# Mutating a nanobody against an HTH hxlR-type protein

A glycine, the one residue without a side chain, sits in a helix of our target, an HTH hxlR-type domain-containing protein, and leaves the backbone open to a visitor. Around it lie leucine, methionine and isoleucine, with a short loop nearby. Every structure and binding effect here is a computed estimate, and none has been measured.

The target sequence: MNTDHRSGCPINLSLEVFGDRWSLIILRDMIFGGRRHFRELLNGSIEGIASNILADRLKRLMELGMLTKADDPSHKQKAIYSLTEMAISLVPILAHLGAWGRVWLPVTEELSIRAELLEKGGPPMWEQFMDDLRHEHLGAPGRASGPTVRAILQAGYEAVVARKALGAVRDPA

The starting nanobody: EVQLVESGGGLVQAGGSLRLSCVASGIDLEDDYIAWYRQPPGNERDWVATIFIDYIMYADSVKGRFTVSRDNAKNTLYLQMNSLEPEDTATYYCWDLFHGIWGQGTLVTVSS

The two are predicted to dock like this:
């Protein structure tokens, strides 16, 4: 009914995939946060997703071909979610969306630093990030040694958090 | 013409120090993703350290002994290697992710 199309516009069709409040945030948390289990996605949600909403959105993302679900070979009692190529290809879109938000919206320093670093890295870094994800989620051929793009972005986040914690100690409420 | 040229390698006794240089041309190292790798004799290249902007990561085997720094005015990346061990013997390379290029390498030999 609603999925039968308001229009064939690519922007409209994209909103039917991730235009609700949660679907793109879940994908963000998998891509930037490396979360691949239901409990990680639930407990790590800084926006506070409810468990029934998370379950529904994961099911919908699988139906749309954005995710797959399998038994976790390292945790026999847990499922693991994997990004598909369709979802991995969102990396440049998330980079541009973050850059736009950094210009126009009241972002916080610690939650925007990874977006800033990804914007500064540009297409060569975005391609490396997608290759990292293809290896991790799709079993693409192994990478040479060295840190993932996620690890470098995370180092930036941790540096900002540490600096702000020092400032809070110096002038607590 | 993007180039990376390493220098500063040599023979040093265990426990000693060396500073390697990687001079870049055709790119601006300040905004680039640059790494040090090393290739021990008869082995594959291993990652040593990465710098992107001001964020630096090190391999566990070198943390606390090696330090990366950058001189933007000279467009040069440095690797300060302290407390050298024989297993640090290798040809050391810089590598630029964005352009996919390697330097020619500089040999470091650590004698026991």
């Amino acid at each position: 009914m609603n999925t039968d199309h308001r229009s064939g516009c690519p922007i409209n069709l994209s909103l039917e995939v991730f235009g609700d409040r949660w679907s793109l945030i879940i994908l963000r948390d998998m891509i930037f946060g490396g979360r691949r289990h239901f409990r990680e996605l639930l407990n790590g949600s800084i926006e506070g997703i409810a468990s029934n909403i998370l379950a529904d959105r994961l099911k919908r993302l699988m139906e749309l071909g954005m995710l797959t679900k399998a038994d976790d070979p390292s945790h026999k009692q847990k499922a693991i979610y994997s990004l598909t190529e369709m979802a991995i290809s969102l990396v440049p879109i998330l980079a541009h969306l973050g850059a736009w938000g950094r210009v126009w919206l009241p972002v916080t320093e610690e939650l925007s630093i990874r977006a800033e670093l990804l914007e500064k890295g540009g297409p060569p870094m975005w391609e490396q990030f997608m290759d990292d994800l293809r290896h991790e989620h799709l079993g693409a051929p192994g990478r040479a040694s060295g840190p993932t793009v996620r690890a470098i972005l995370q180092a930036g986040y941790e540096a900002v958090v540490a600096r702000k914690a020092l400032g809070a100690v110096r002038d607590p409420a | 013409e993007v180039q990376l040229v390493e220098s500063g390698g040599g023979l040093v006794q265990a426990g000693g120090s060396l500073r390697l240089s990687c001079v870049a041309s055709g790119i601006d190292l300040e905004d680039d993703y640059i790494a040090w790798y090393r290739q021990p004799p008869g082995n594959e290249r291993d990652w040593v350290a990465t710098i992107f902007i001001d964020y630096i990561m090190y391999a566990d085997s070198v943390k606390g002994r090696f330090t990366v720094s950058r001189d933007n005015a000279k467009n040069t990346l440095y690797l300060q290697m302290n407390s050298l061990e024989p297993e640090d013997t290798a040809t050391y390379y810089c590598w630029d992710l964005f352009h996919g290029i390697w330097g020619q390498g500089t040999l470091v030999t650590v004698s026991s």

Numbering runs sequentially along each chain, without an antibody scheme. The binder ends at 112, so every higher number below belongs to the target.

In the starting model, the binder's framework residues Y37 and W47 hydrogen-bond to S145 in the target's loop. CDR1 places Y33 against M125, CDR2 spreads F52, I53, Y55 and M57 over the helices, and CDR3 adds L97 and F98. Each round mutates the parent sequence, meaning the best design so far, and is judged against it.

## I53->F

Does the I53->F variant still hold onto the target as well as before? No, it is predicted to hold less well. Isoleucine and phenylalanine both rest against the target's K120, so the larger ring finds no new partner. The contacts alone don't explain the loss.

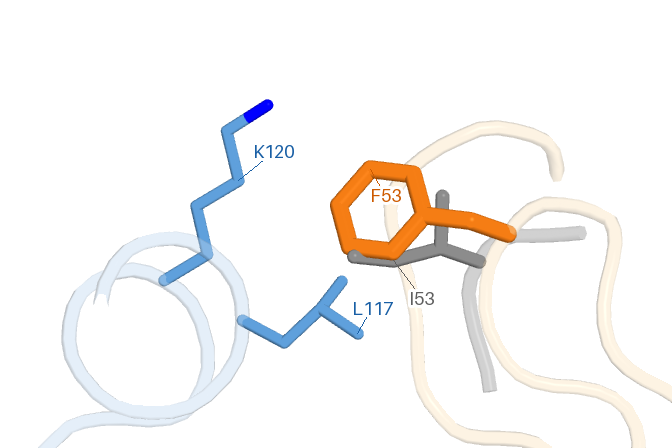
I53->F near L117 and K120, with the old side chain gray, the new one orange and target residues blue. Only one of the repeated predictions is pictured each time, with dashes for its possible hydrogen bonds; the text follows the consensus of the predictions, so the two can differ.

## Y55->W

What does Y55->W do to predicted binding? It weakens it sharply. The tyrosine lies against the target's L117, G156 and A159, whereas the tryptophan variant has no reliable placement. The double ring may be too bulky so close to a helix.

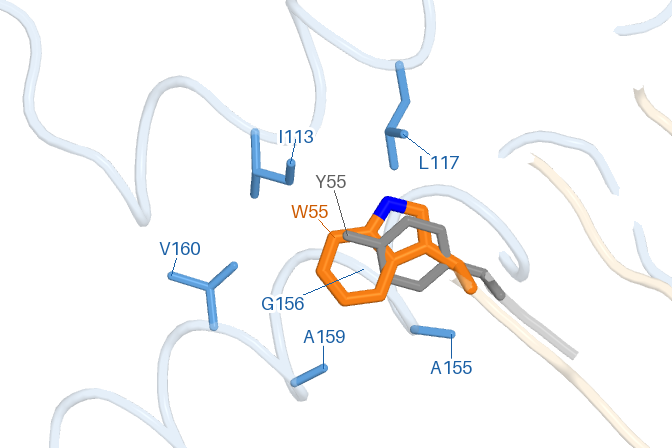
Y55->W near the target's L117, G156 and A159.

## Y33->F

Is there any binding benefit from Y33->F? None: it is a large predicted liability. Phenylalanine keeps the contact with the target's M125 and even adds I152. The lost hydroxyl presumably matters, though the contacts don't show how.

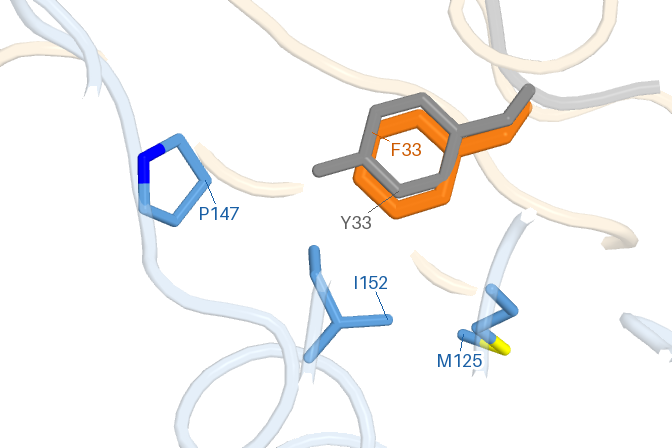
Y33->F near the target's M125, P147 and I152.

## T50->S/Y55->R

Does T50->S/Y55->R keep its grip? No, the predicted hold is far weaker, and the pose is uncertain. The binder's T50 only grazes P147, while arginine brings a charge to the nonpolar patch that Y55 covers. The charge is a plausible culprit, but this round cannot separate the mutations.

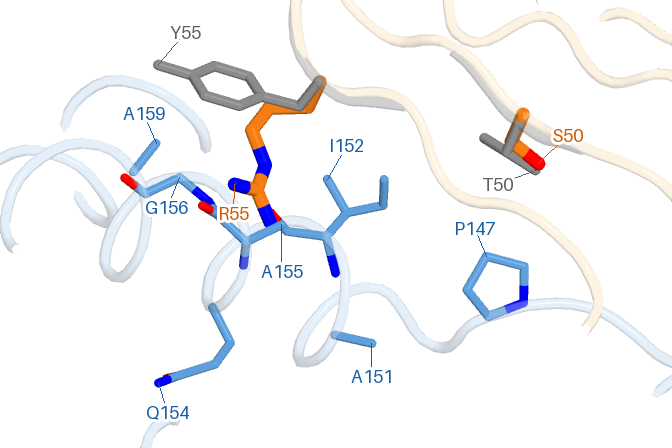
T50->S/Y55->R laid onto the parent's pose, near the target's P147, I152 and G156.

## F52->L/L97->N

How does F52->L/L97->N affect binding? Predicted binding falls steeply. F52 spans the target's L117, K120, G121, M125 and I152, of which leucine keeps only L117 and I152. Asparagine gives up L97's contact with Q128. Elsewhere, Y33 reaches I152, but Y37 loses its hydrogen bond to S145. Either mutation could be responsible.

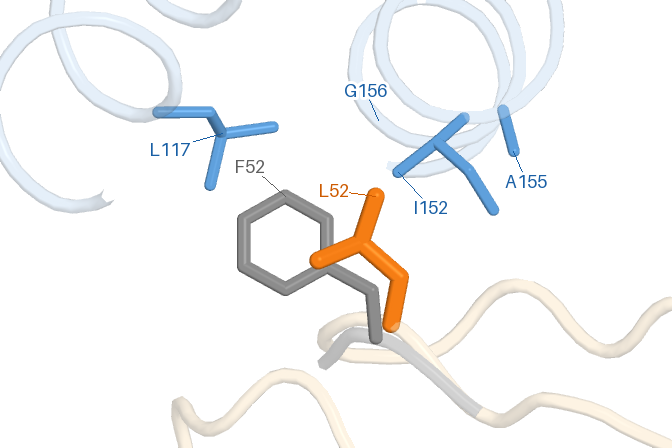
F52->L near the target's L117 and I152, with the old binder laid onto the new pose.

## Y33->H

Does Y33->H bring any benefit? No, it carries a heavy predicted cost, and the binder finds no dependable pose. Histidine is smaller and more polar than the tyrosine that meets the target's M125. Since phenylalanine also falls short, this position seems to need both tyrosine's ring and its hydroxyl.

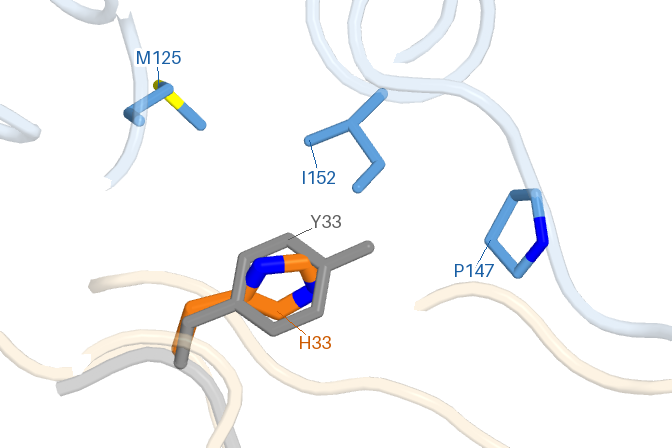
Y33->H near the target's M125, P147 and I152.

## F52->Y/M57->L

Does F52->Y/M57->L hold on as well as its parent? Yes, and in the prediction even better. Tyrosine keeps the ring against the target's L117, M125 and I152, and trades packing on K120 and G121 for hydrogen bonds to the backbone of L117 and G121. Leucine takes over methionine's contacts with P147, A151 and I152, and the binder's Y33 gains I152. We cannot divide the credit from this round alone, but the pair becomes the parent sequence.

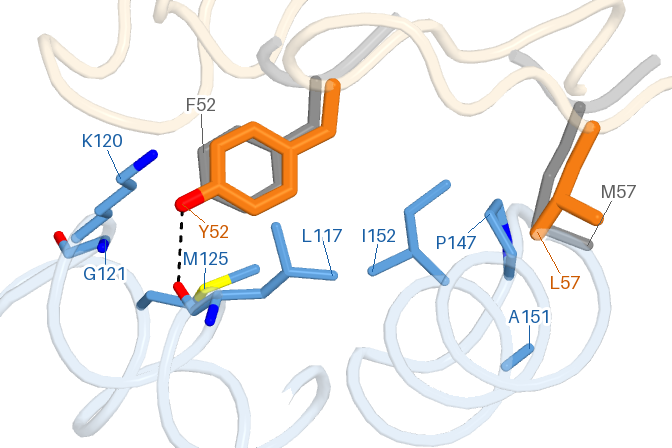
F52->Y/M57->L near the target's L117, G121, M125, P147 and I152.

## L57->G

What happens to binding with L57->G? It is predicted to weaken greatly, with no settled pose. Glycine leaves nothing to cover the target's P147, A151 and I152, so a hydrophobic contact is probably lost, and the binder's backbone may loosen too.

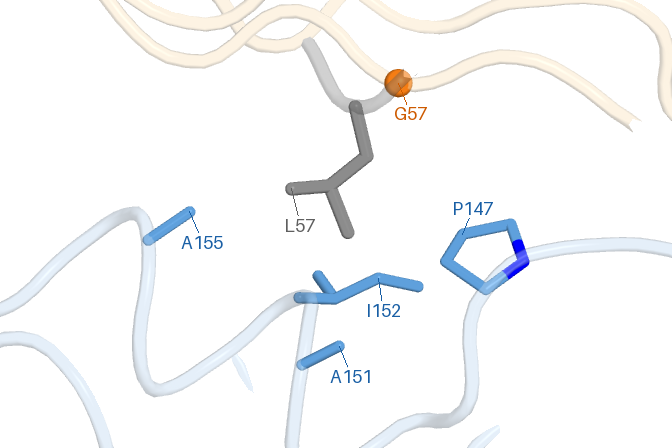
L57->G near the target's P147, A151 and I152.

## L57->F

Is anything gained from L57->F? No, the predicted loss is large, and the placement is unreliable. Phenylalanine is hydrophobic, like the leucine and methionine that fit here, so its shape is the likelier problem. The space beside the target's P147 and I152 may not admit a rigid ring.

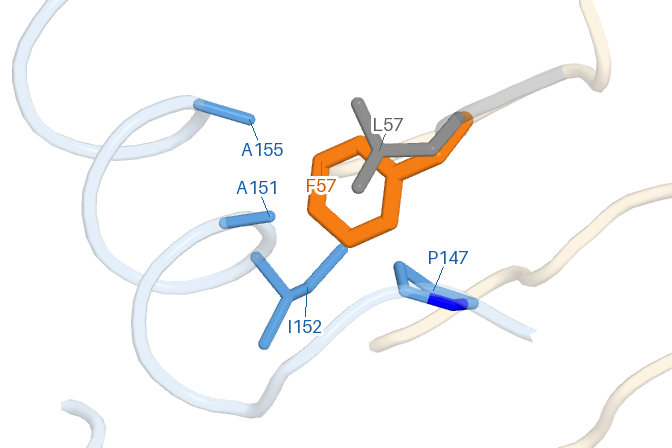
L57->F laid onto the parent's pose, near the target's P147, A151 and I152.

## L97->D

Does the L97->D variant hold on as firmly? No, its computed hold is weaker. Leucine leans on the target's Q128, while aspartate only brushes Q128 and R143, forming no steady salt bridge. The binder's F98 picks up M125, but that apparently does not repay the lost packing.

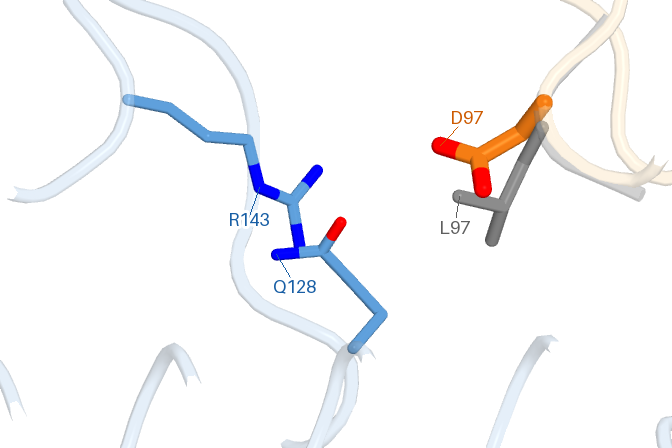
L97->D near the target's Q128 and R143.

## Y55->D

What does Y55->D do to binding? It weakens it severely in the model, leaving the pose in doubt. In this parent, Y55 touches the target's L117, I152, G156 and A159. None of these offers a countercharge, so aspartate would probably shed water for little return.

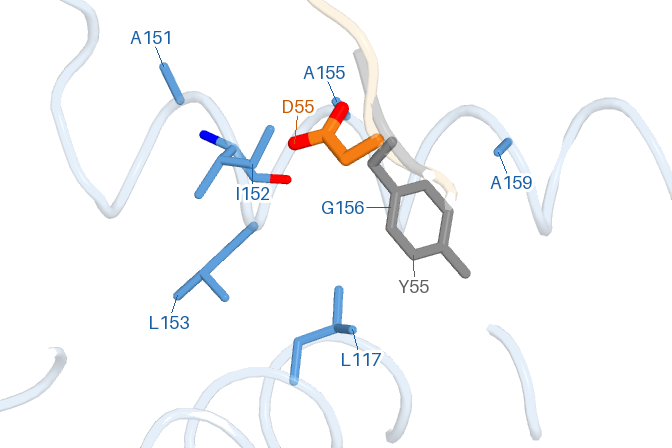
Y55->D laid onto the parent's pose, near the target's L117, I152, G156 and A159.

## Y52->F

Any binding benefit from Y52->F? No benefit and no harm are predicted, so the parent keeps its tyrosine. The hydrogen bonds to the target's backbone vanish, and packing against K120 and G121 returns. A buried hydroxyl must give up bonds to water, so its new bonds may only break even. This variant also differs from the start by M57->L alone, which suggests that leucine supplies most of the earlier gain.

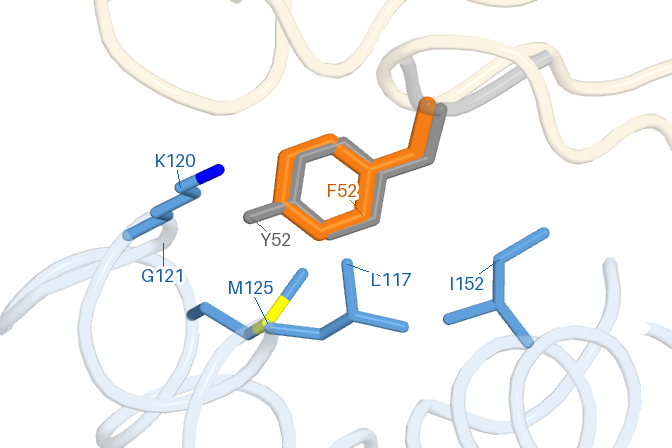
Y52->F near the target's L117, K120, G121, M125 and I152.

## Y52->M

Does Y52->M preserve the hold on the target? No, it is expected to hold far less well. Methionine reaches the target's L117 and M125 but loses I152 and the backbone hydrogen bonds, while the binder's Y55 picks up I113. Since phenylalanine manages without those bonds, the missing ring is the likelier cause.

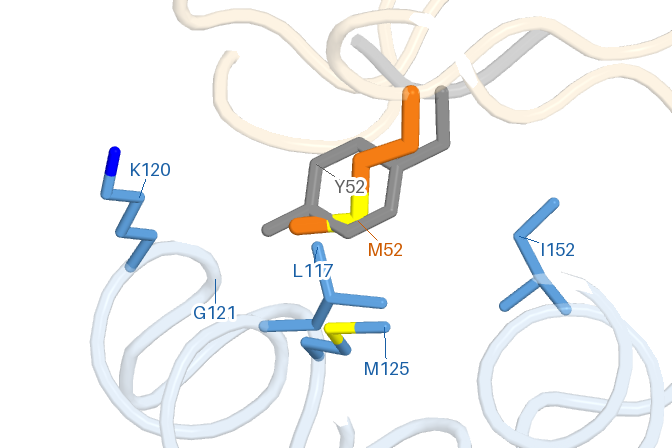
Y52->M near the target's L117, G121, M125 and I152.

## Y55->R

What does Y55->R do by itself? It greatly weakens predicted binding and leaves no trustworthy pose. Arginine thus needs no help from T50->S to do damage. As with aspartate, the nonpolar surface around the target's I152 and A159 appears to reject a charge.

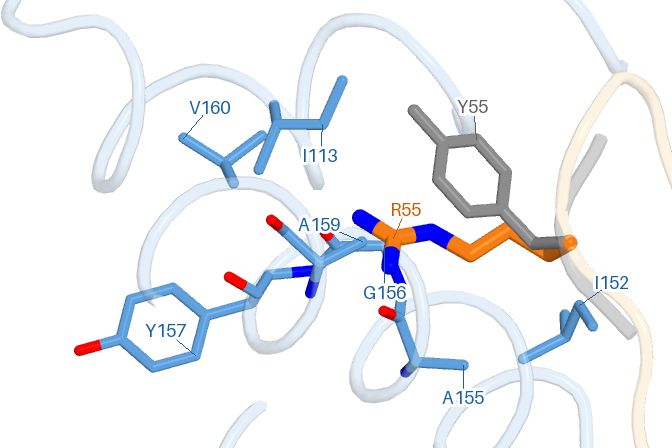
Y55->R laid onto the parent's pose, near the target's I152, G156 and A159.

## Y52->K/I53->Y

Is there an advantage in Y52->K/I53->Y? None: the pair is a major predicted liability, with no clear placement. Lysine replaces the ring among the target's L117, M125 and I152 with a charged chain, and tyrosine enlarges a residue that only skims L117 and K120. Earlier rounds make both mutations suspect.

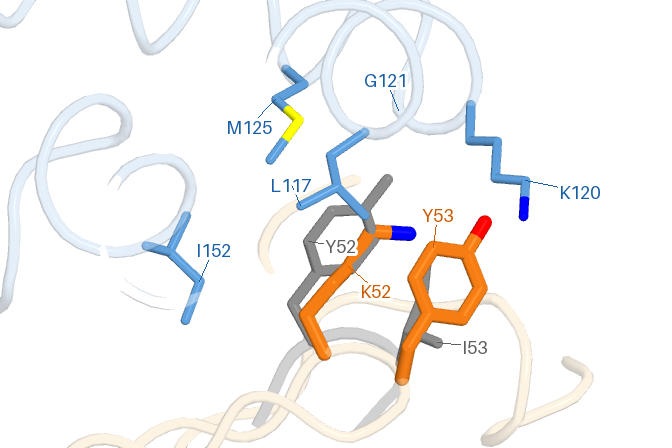
Y52->K/I53->Y laid onto the parent's pose, near the target's L117, K120 and M125.

## L57->I/F98->Y

Does L57->I/F98->Y hold on as well as before? No, the modelled hold is much weaker. Isoleucine keeps leucine's partners, P147, A151 and I152. Tyrosine stays on the target's P124 but loses F98's contact with G121, and the binder's Y37 gains a hydrogen bond to R143. The altered branching or the added hydroxyl could be at fault, and these modest contact changes don't tell us which.

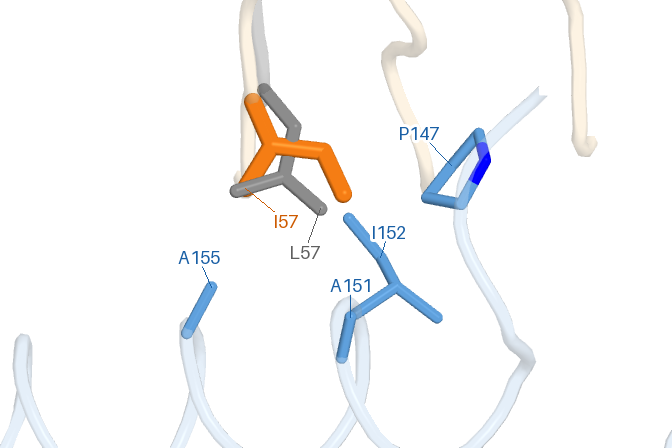
L57->I near the target's P147, A151 and I152.

## T50->R/F98->H

What does T50->R/F98->H do to predicted binding? It weakens it drastically, and the pose becomes uncertain. Arginine puts a long, charged chain where threonine just reaches the target's P147. Histidine offers G121 and P124 a smaller, more polar ring than phenylalanine. Crowding, poorer packing or both may contribute.

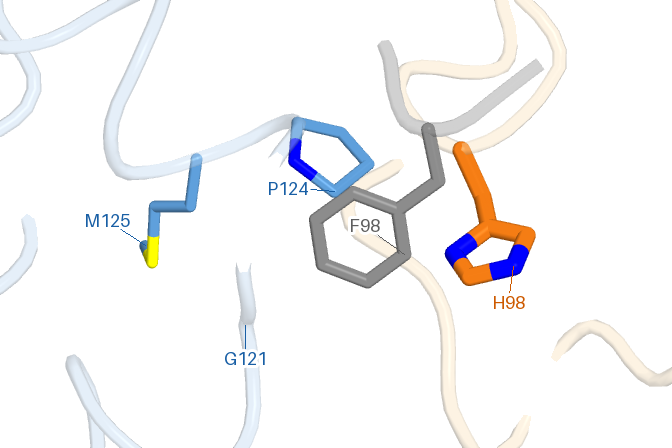
F98->H laid onto the parent's pose, near the target's G121, P124 and M125.

## Y55->V

Any binding benefit from Y55->V? Yes, a predicted benefit, and it joins the parent sequence. Valine gives up tyrosine's contacts with the target's L117, G156 and A159 and keeps only I152, which the binder's T50 now also meets. A compact nonpolar side chain may let CDR2 settle closer, without tryptophan's bulk or the charge of arginine or aspartate. Touching more residues need not mean fitting better.

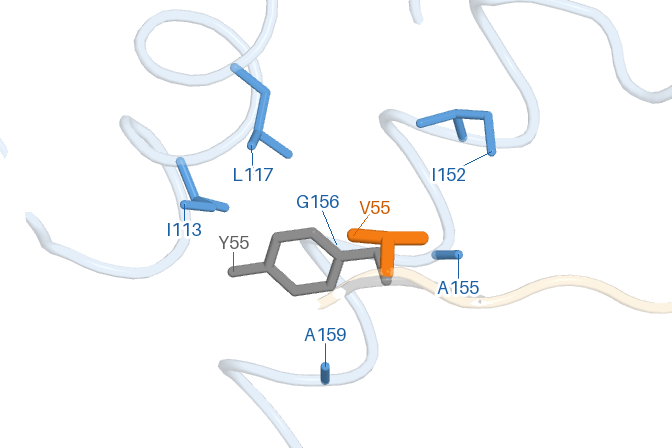
Y55->V near the target's L117, I152, G156 and A159.

## What this target wants

The best design overall carries F52->Y/Y55->V/M57->L. It is predicted to bind far better than the start, and its modelled interface is confident.

Its sequence: EVQLVESGGGLVQAGGSLRLSCVASGIDLEDDYIAWYRQPPGNERDWVATIYIDVILYADSVKGRFTVSRDNAKNTLYLQMNSLEPEDTATYYCWDLFHGIWGQGTLVTVSS

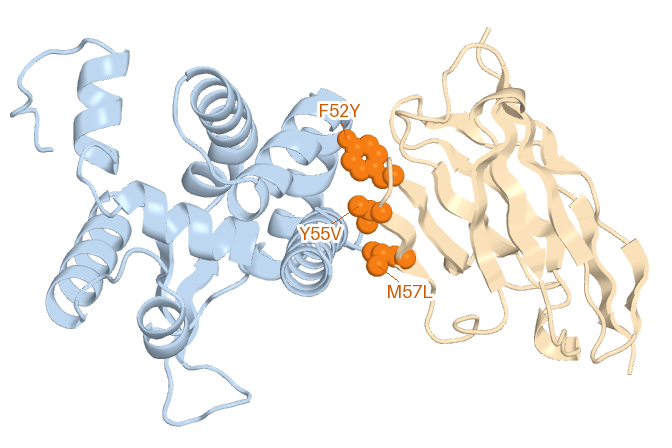
The final complex, with the target pale blue, the binder pale orange and the side chains that differ from the start as orange spheres.

The predictions favor a largely hydrophobic interface gathered around the target's I152, which the binder's Y33, T50, Y52, V55 and L57 all touch. Position 52 wants a ring, tyrosine or phenylalanine, across L117, M125 and I152. Position 33 prefers tyrosine against M125, position 55 does best with compact valine, and position 57 suits a medium aliphatic chain, particularly leucine, beside P147.

Around that core, the predictions favor keeping I53 against the target's K120 and L97 against Q128. T50 and F98 are also sensible to keep, though they change only in paired mutations. The framework's Y37 and W47, never mutated, retain their hydrogen bonds to S145.

The computed results argue against a charge of either sign or tryptophan at 55, glycine or phenylalanine at 57, aspartate at 97, phenylalanine at 53, anything tried in place of tyrosine at 33, and losing the ring at 52.